# A helical minibinder for a phage XkdN-like protein

Target, a phage XkdN-like protein from Peptostreptococcus (possibly one domain of it): MSLIDNLMKIDAGLVKKNEGTLKMKLKRIGQVMEFKCVEVDSERATQLDEDALNMSMSGSIEVSTFDTKIKMILLGCKDLRDEGLQTHFGCQTPKDLIKKLMTKEEIGKLADFISELGGLAENTEDELEEIKN

Starting binder, 75 residues: SKEMKEKLNKILEVEDELIEVAEKTGKYDRIQAFILTRLFMRLYRRYKKYGKTEEDKEDLEIIKESIRKLLKLLD

Predicted structure:
């Protein structure tokens, strides 16, 4: 039986990215919000890593880390890309929306959650076991 | 290769800064630690595929040690 034949038997709904929901009280709003998140795909995660390295080498590590967190959130939490929310809160960009709604600590927690959904990306258990030993 | 070595030196420099901050403050940026781990893993694969010299093998061991260190930090 060919690879095509075998794959055609798979329910398309069974092919999923890692996802999760983070519940976090936003200090500036005073309410618990639910952030539905998905892992960042491998290609985009790789590009973020390379961009962060290059920015760290040419500038401030703090600035590079913050920009990376924002990009991670926007890739992993599509609700925060909503243009209606930007308009409602008087923001011109999704970055401005995130900065308006969330403290630096809260941004870090959400970015950490999304990063952990993707894990070490492109890693196999065999490679990790080889490295640990 | 010269390109692989340059990449390794860049990643090592950023790792040194992360470790120094962690040792001095007891705190570290988890996103940065994840990024470094992924960068080292990708470089590890390049060294395994293309690394032939004794220097390349020594670099490979440095990469493995860095990954172990970062994984322990993230644990």
């Amino acid at each position: 039986m060919s690879l095509i034949d075998n794959l055609m038997k798979i329910d398309a709904g069974l092919v999923k990215k890692n996802e999760g929901t983070l519940k976090m009280k936003l200090k500036r709003i005073g309410q618990v919000m639910e952030f539905k998140c998905v892992e960042v795909d491998s290609e985009r995660a790789t590009q973020l890593d390379e961009d962060a390295l290059n920015m760290s080498m040419s500038g401030s590590i703090e600035v590079s880390t913050f920009d990376t967190k924002i990009k991670m959130i926007l890739l992993g939490c599509k609700d925060l890309r909503d243009e209606g929310l930007q308009t409602h809160f008087g923001c011109q960009t999704p970055k401005d929306l995130i900065k308006k709604l969330m403290t630096k600590e809260e941004i870090g927690k959400l970015a950490d959650f999304i990063s952990e959904l993707g894990g070490l990306a492109e890693n196999t258990e065999d490679e990790l076991e080889e490295i640990k030993n | 290769s010269k390109e692989m070595k340059e990449k390794l030196n860049k990643i090592l420099e950023v790792e040194d800064e992360l470790i120094e901050v962690a040792e001095k403050t007891g705190k570290y940026d988890r996103i940065q630690a994840f990024i470094l781990t992924r960068l080292f893993m990708r470089l590890y694969r390049r060294y395994k595929k293309y690394g032939k010299t004794e220097e390349d093998k020594e670099d490979l061991e440095i990469i493995k040690e860095s990954i172990r260190k970062l994984l322990k930090l993230l644990d």

The site is largely helical and acidic. The binder's first helix lies along target Leu53, Met57 and Ile61. Its second, from Arg30 to Lys48, faces target Asp49, Glu116 and Leu120, and its third meets target Ile131. Every structure and outcome here is computed; nothing has been measured.

Each candidate changes the current lead, initially the starting binder. Changed residues are the binder's, and the partners they touch are the target's.

## The middle helix and its flanks

Is Lys10Tyr with Ile35Leu, Arg38Ala and Tyr44Asp expected to keep, gain or lose binding? Lys10 touches Met57, Ile35 touches Asp49 and Ala52, Arg38 forms a salt bridge with Asp49, and Tyr44 hydrogen-bonds to Glu130.

Prediction: Likely a large loss, with no reliable placement on the target. Removing a positive charge and adding a negative one may suit this acidic surface poorly.

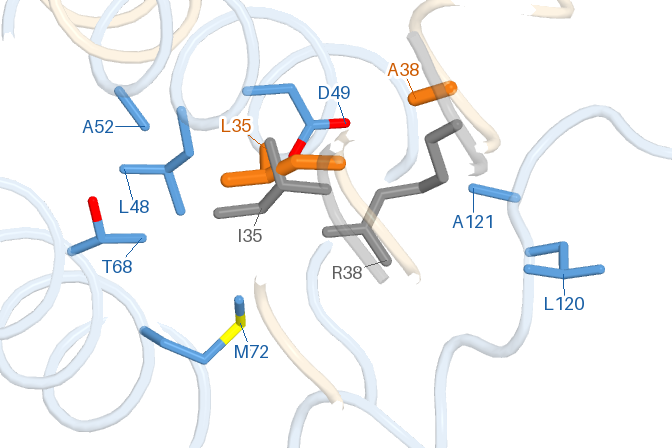
Arg38Ala and Ile35Leu overlaid on the earlier pose near target Asp49, Ala52 and Leu120, with old side chains gray, new ones orange and target residues blue. The close-ups each come from a single predicted structure, whose polar contacts are dashed; only those that persist from model to model count as bonds in the text.

Would Phe34Thr with Ile67Gln strengthen the modelled grip? Phe34 rests on Glu116 and Leu120, and third-helix Ile67 on Ile131.

Prediction: No, it weakens. Gln67 still meets Ile131, but Thr34 only grazes Ser115, and binder Arg38 leaves Leu120. Threonine is probably too short to cover this patch.

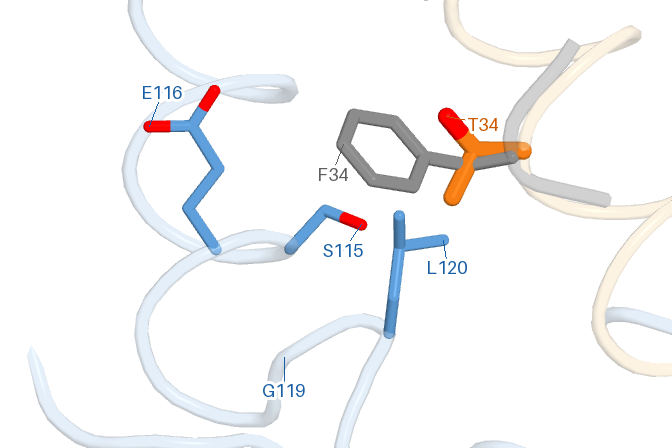
Phe34Thr beside target Ser115, Glu116 and Leu120.

Is predicted binding diminished by Lys7His with Phe34Met? First-helix Lys7 pairs with Glu50 and touches Leu53, while Phe34 covers Glu116 and Leu120.

Prediction: No, it is enhanced, and this pair becomes the current lead. His7 hydrogen-bonds to Glu50, and Met34 adds Ser115 to the old partners. A flexible chain may fit better than the ring, though either change could be responsible.

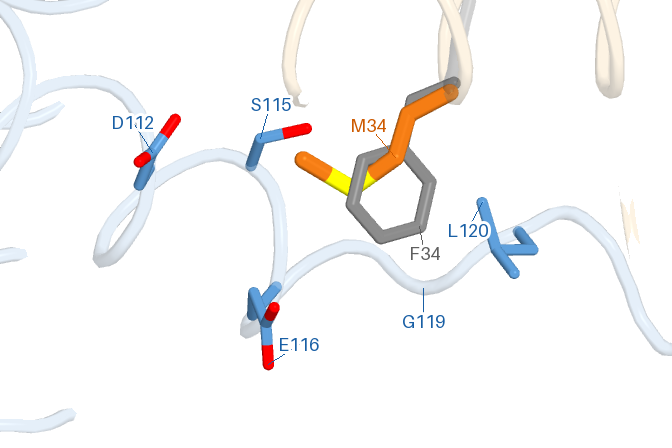
Phe34Met beside target Ser115, Glu116 and Leu120.

How is binding expected to respond to Glu13Leu, Glu17Thr, Arg38Met and Leu71Phe? Glu13 touches Met57, Glu17 touches Ile61, and third-helix Leu71 brushes Leu120 and Leu128. Arg38 bonds to Asp49, Ser115 and the Gly119 backbone.

Prediction: Likely to fall sharply, leaving the complex uncertain. Methionine cannot reproduce arginine's polar network, which is one plausible cause.

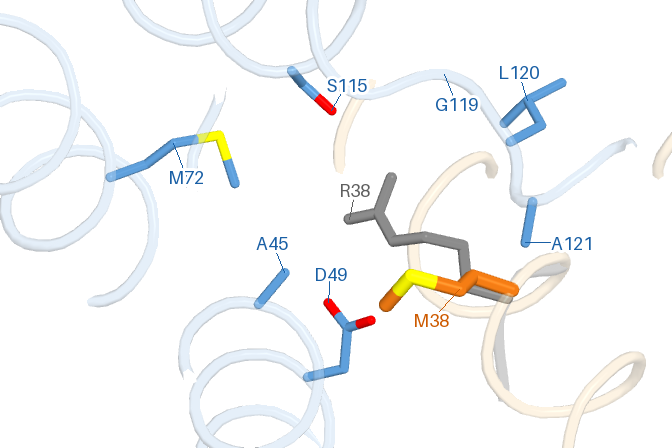
Arg38Met overlaid on the earlier pose near target Asp49, Ser115 and Gly119.

Would Glu17Met with Arg38Glu tighten the computed hold? Glu17 lies against Ile61, and Arg38 pairs with Asp49.

Prediction: No, it is far weaker, and no convincing pose emerges. Glutamate would face Asp49 with a like charge, so repulsion is a reasonable inference.

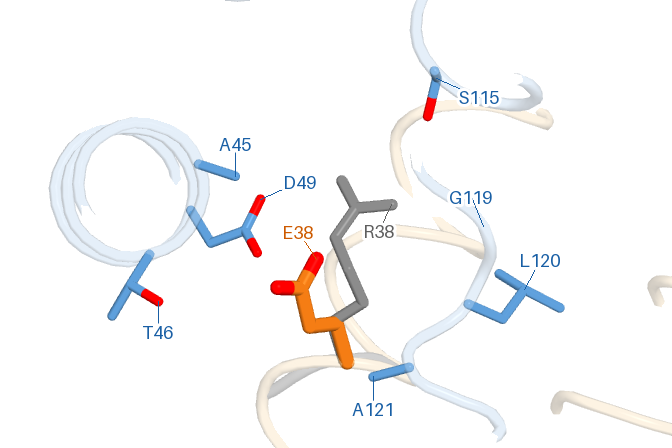
Arg38Glu overlaid on the earlier pose near target Asp49 and Ser115.

## Around binder positions 31 and 35

Does modelled binding drop with Ile31Tyr and Leu74Asn? Ile31 sits against Lys69, Ala111 and Asp112, and third-helix Leu74 against Leu120.

Prediction: Yes, greatly. Tyr31 additionally reaches Met72 and Ser115, but Asn74 loses its hold, and binder Ile35 leaves Ala52. Burying tyrosine's hydroxyl or losing the hydrophobic leucine could explain the drop.

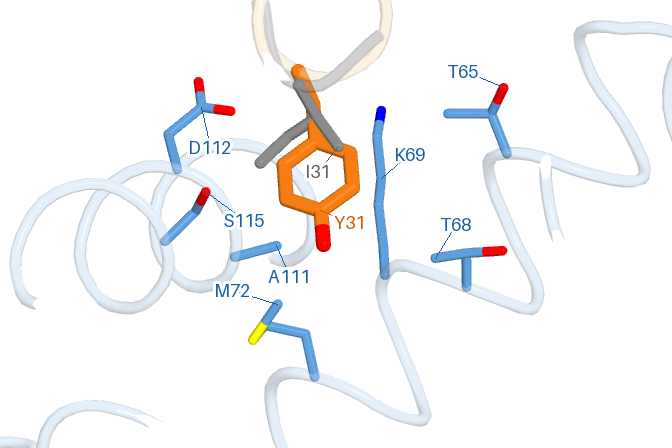
Ile31Tyr among target Lys69, Met72, Ala111 and Asp112.

Is Ile35Arg alone expected to keep, gain or lose binding? Ile35 fits against Asp49 and Ala52.

Prediction: Likely to lose heavily, with no dependable docking. Despite the nearby acid, this spot probably lacks room for a long, charged side chain.

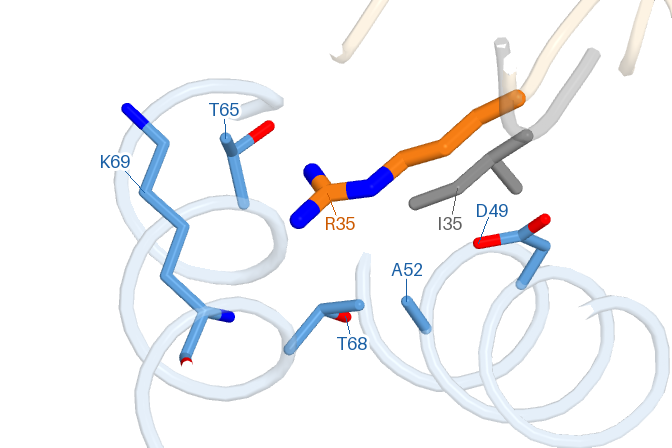
Ile35Arg near target Asp49, Ala52 and Thr68.

Would Glu13Leu, Ile31Met, Arg38His and Leu39Val improve the predicted grip? Glu13 touches Met57, Ile31 meets Lys69, Ala111 and Asp112, Arg38 pairs with Asp49, and Leu39 spans Asp49, Glu50 and Leu53.

Prediction: No, it weakens greatly. Leu13 disengages, Met31 trades Asp112 for Thr68, and Val39 keeps only Leu53. His38 hydrogen-bonds to Asp49 without the salt bridge. Shortening positions 38 and 39 plausibly loosens the interface's centre.

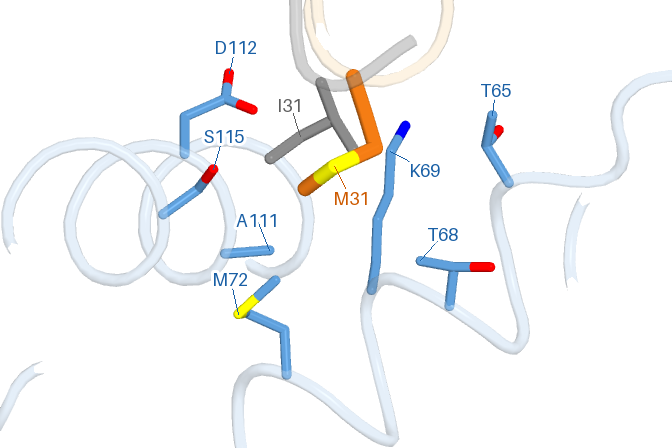
Ile31Met near target Thr68, Lys69 and Ala111.

Is computed binding reduced by Glu17Ile, Ile31Asn, Tyr44Phe and Arg45His? Glu17 touches Ile61, Ile31 meets Lys69, Ala111 and Asp112, Tyr44 hydrogen-bonds to Glu130, and Arg45 pairs with Glu127.

Prediction: Yes, it is reduced. Ile17 loses contact and Asn31 touches only Thr65. Phe44 stays against Glu130 without a hydrogen bond, while His45 makes one to Glu127. Lost packing at positions 17 and 31 may contribute.

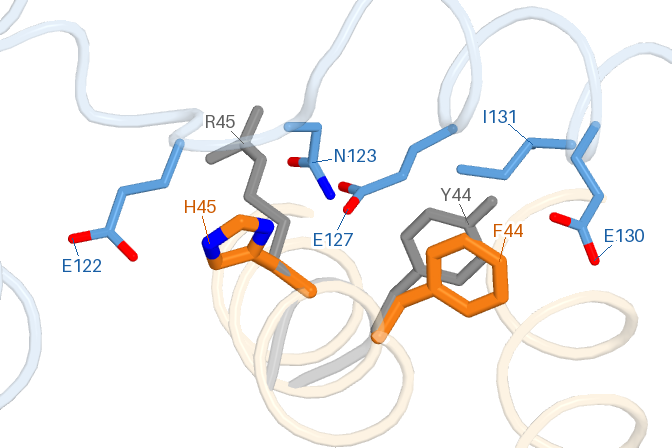
Arg45His and Tyr44Phe near target Glu127, Glu130 and Ile131, with the old binder overlaid on the new pose.

What is expected of Arg30Lys, Ile35Leu, Tyr44Ser and Leu74Ser? Arg30 pairs with Glu116, Ile35 meets Asp49 and Ala52, Tyr44 meets Glu130 and Ile131, and Leu74 touches Leu120.

Prediction: Likely a large loss of binding, with the pose unresolved. The serines remove hydrophobic surface, and leucine may fit differently from isoleucine, but these effects cannot be separated.

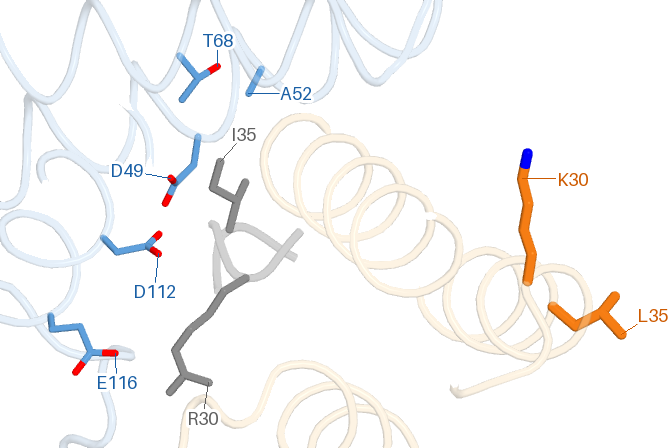
Ile35Leu and Arg30Lys overlaid on the earlier pose near target Asp49, Ala52 and Glu116.

Would His7Lys, Ile31Phe, Met34Tyr and Ile35Gln strengthen modelled binding? His7 bonds to Glu50, Ile31 meets Lys69, Ala111 and Asp112, Met34 covers Ser115, Glu116 and Leu120, and Ile35 meets Asp49 and Ala52.

Prediction: No, it stays roughly level, and the current lead stands. Lys7 restores the Glu50 salt bridge, Phe31 extends to Thr68 and Met72, and Gln35 hydrogen-bonds to Asp49 and Thr65. Tyr34 gives up Ser115, and binder Val14 leaves Leu53 and Ser56. Gains and losses may cancel.

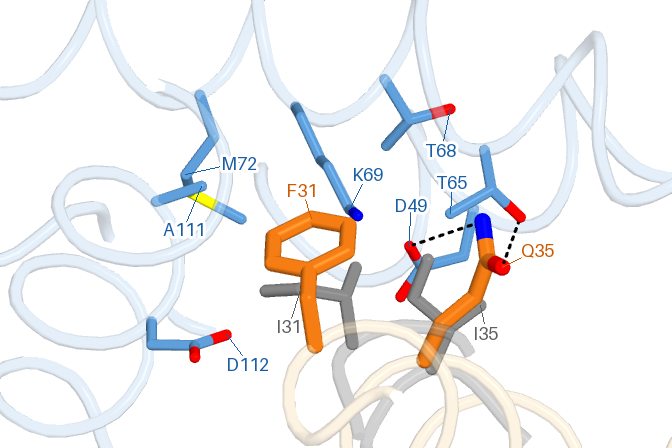
Ile31Phe and Ile35Gln near target Asp49, Thr65 and Met72.

## The first helix and the start of the second

Is predicted binding diminished by Lys10Gly alone? Lys10 lies across Leu53 and Met57.

Prediction: Yes, it is diminished. Gly10 scarcely reaches either, and binder Glu13 also leaves Met57. Lysine's hydrocarbon stem probably supplies useful packing, and glycine may destabilize the helix.

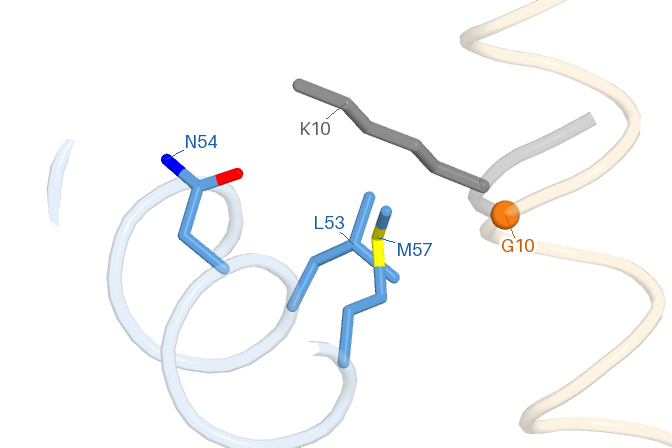
Lys10Gly beside target Leu53 and Met57.

Are Lys10Ser, Val14Ile, Ile31Val and Met34Leu together expected to keep, gain or lose binding? Lys10 and Val14 share Leu53 and Met57, Ile31 meets Lys69, Ala111 and Asp112, and Met34 covers Ser115, Glu116 and Leu120.

Prediction: Likely to lose a great deal, with no trustworthy arrangement. Although mostly conservative, these changes may disturb packing on both helices at once.

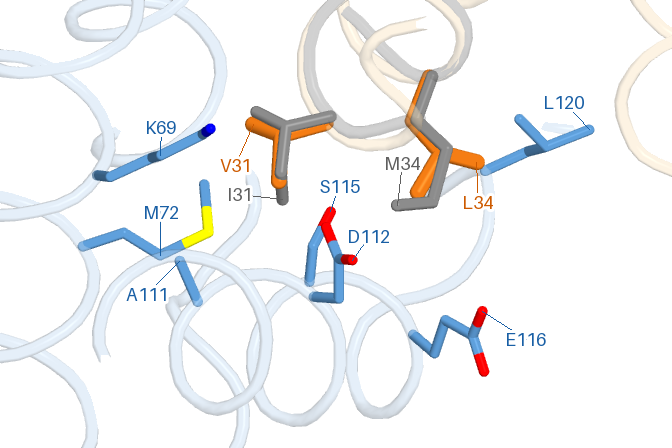
Ile31Val and Met34Leu near target Lys69, Asp112 and Leu120.

Would Ile35Thr alone firm up the computed grip? Ile35 nestles against Asp49 and Ala52.

Prediction: No, it is much weaker, and the binder finds no settled position. Threonine keeps the branching but is smaller and more polar, so it may underfill the space.

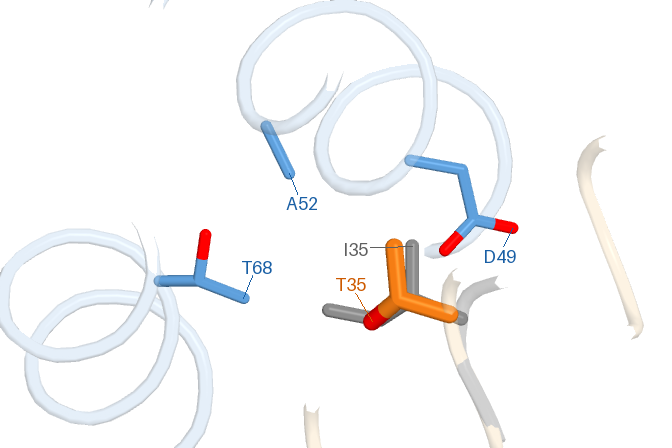
Ile35Thr near target Asp49, Ala52 and Thr68.

Does modelled binding decline with Lys10His and Arg30Tyr? Lys10 covers Leu53 and Met57, and Arg30 pairs with Glu116.

Prediction: Yes, steeply, and the binding mode becomes unclear. Both changes replace flexible, positive side chains with rings, perhaps costing attraction to the acidic target.

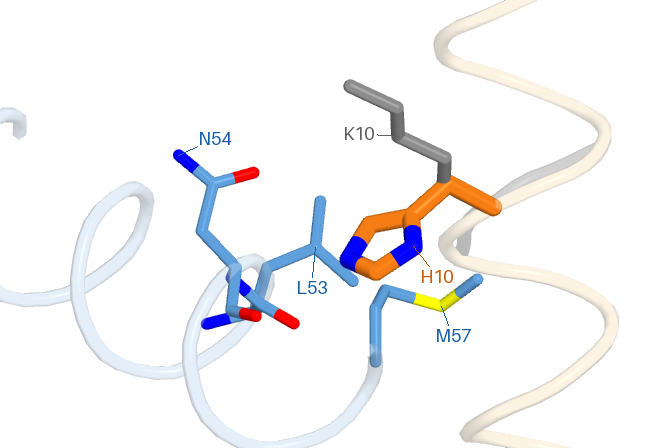
Lys10His overlaid on the earlier pose near target Leu53 and Met57.

Is Ile31Phe alone expected to keep, gain or lose binding? Ile31 contacts Lys69, Ala111 and Asp112.

Prediction: Likely a large gain, and it becomes the current lead. Phe31 adds Thr68, Met72 and Ser115, and its backbone hydrogen-bonds to Asp112. The nonpolar ring appears to fill a pocket that isoleucine only partly occupies. In the earlier combination, the other changes presumably offset this benefit.

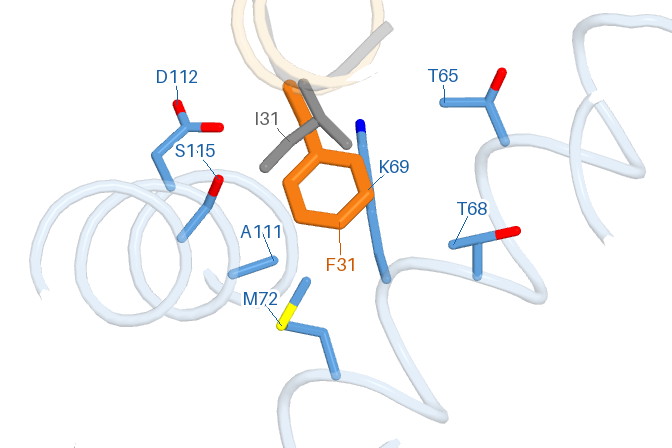
Ile31Phe among target Thr68, Lys69, Met72, Ala111 and Ser115.

Would Glu17Met, Leu18Phe, Met34Arg and Arg45Gln strengthen the predicted grip? Glu17 touches Ile61, and Leu18 has no lasting partner. Met34 covers Asp112, Ser115, Glu116 and Leu120, while Arg45 pairs with Glu122 and Glu127.

Prediction: Yes, it strengthens, making this the current lead. Met17 rests on Ile61, Phe18 skims it, and Gln45 keeps only Asn123. Arg34 still covers Leu120 and forms salt bridges with Asp112 and Glu116, while binder Arg30 loses Glu116. Charge matching and hydrophobic packing may both help, but no change is isolated.

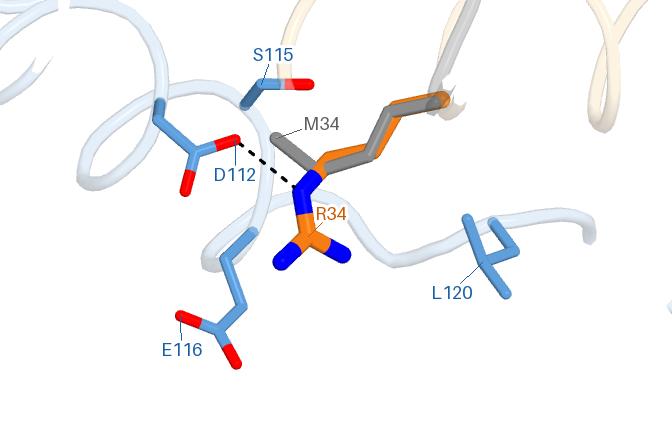
Met34Arg beside target Asp112, Glu116 and Leu120.

## The whole interface

The best design overall carries Lys7His, Glu17Met, Leu18Phe, Ile31Phe, Phe34Arg and Arg45Gln. It is predicted to bind far better than the start, with a confidently modelled interface.

Final binder: SKEMKEHLNKILEVEDMFIEVAEKTGKYDRFQARILTRLFMRLYQRYKKYGKTEEDKEDLEIIKESIRKLLKLLD

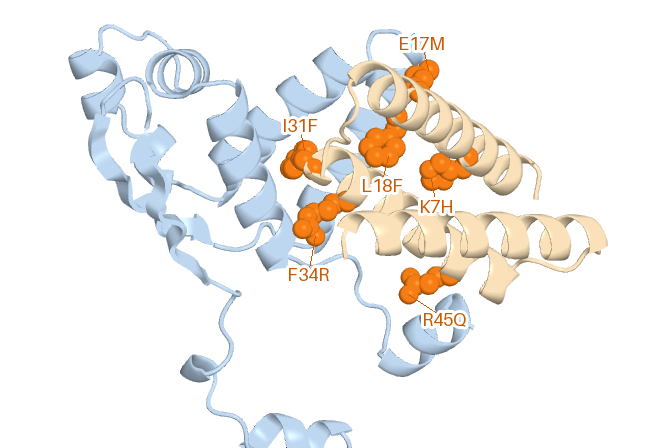
The final complex, target pale blue and binder pale orange, with side chains that differ from the start as orange spheres.

The predictions most clearly favor phenylalanine at binder position 31, in the pocket lined by target Thr68, Lys69, Met72 and Ala111. At 34 they favor a long, flexible side chain that covers target Leu120, with arginine also reaching Asp112 and Glu116.

They favor keeping binder Arg38 opposite target Asp49. Every candidate replacing it fares far worse, though always alongside other changes. At 35 they favor isoleucine; glutamine is tolerated in one combination.

On the first helix, they favor Lys10 and nonpolar residues such as Val14 and Met17 along target Leu53, Met57 and Ile61. At the far end, binder Tyr44 and Ile67 remain against target Ile131, although neither is tested alone.

The predictions argue against arginine or threonine at 35, glycine at 10 and, less directly, a negative charge at 38 or short polar residues at 31, 34 and 74.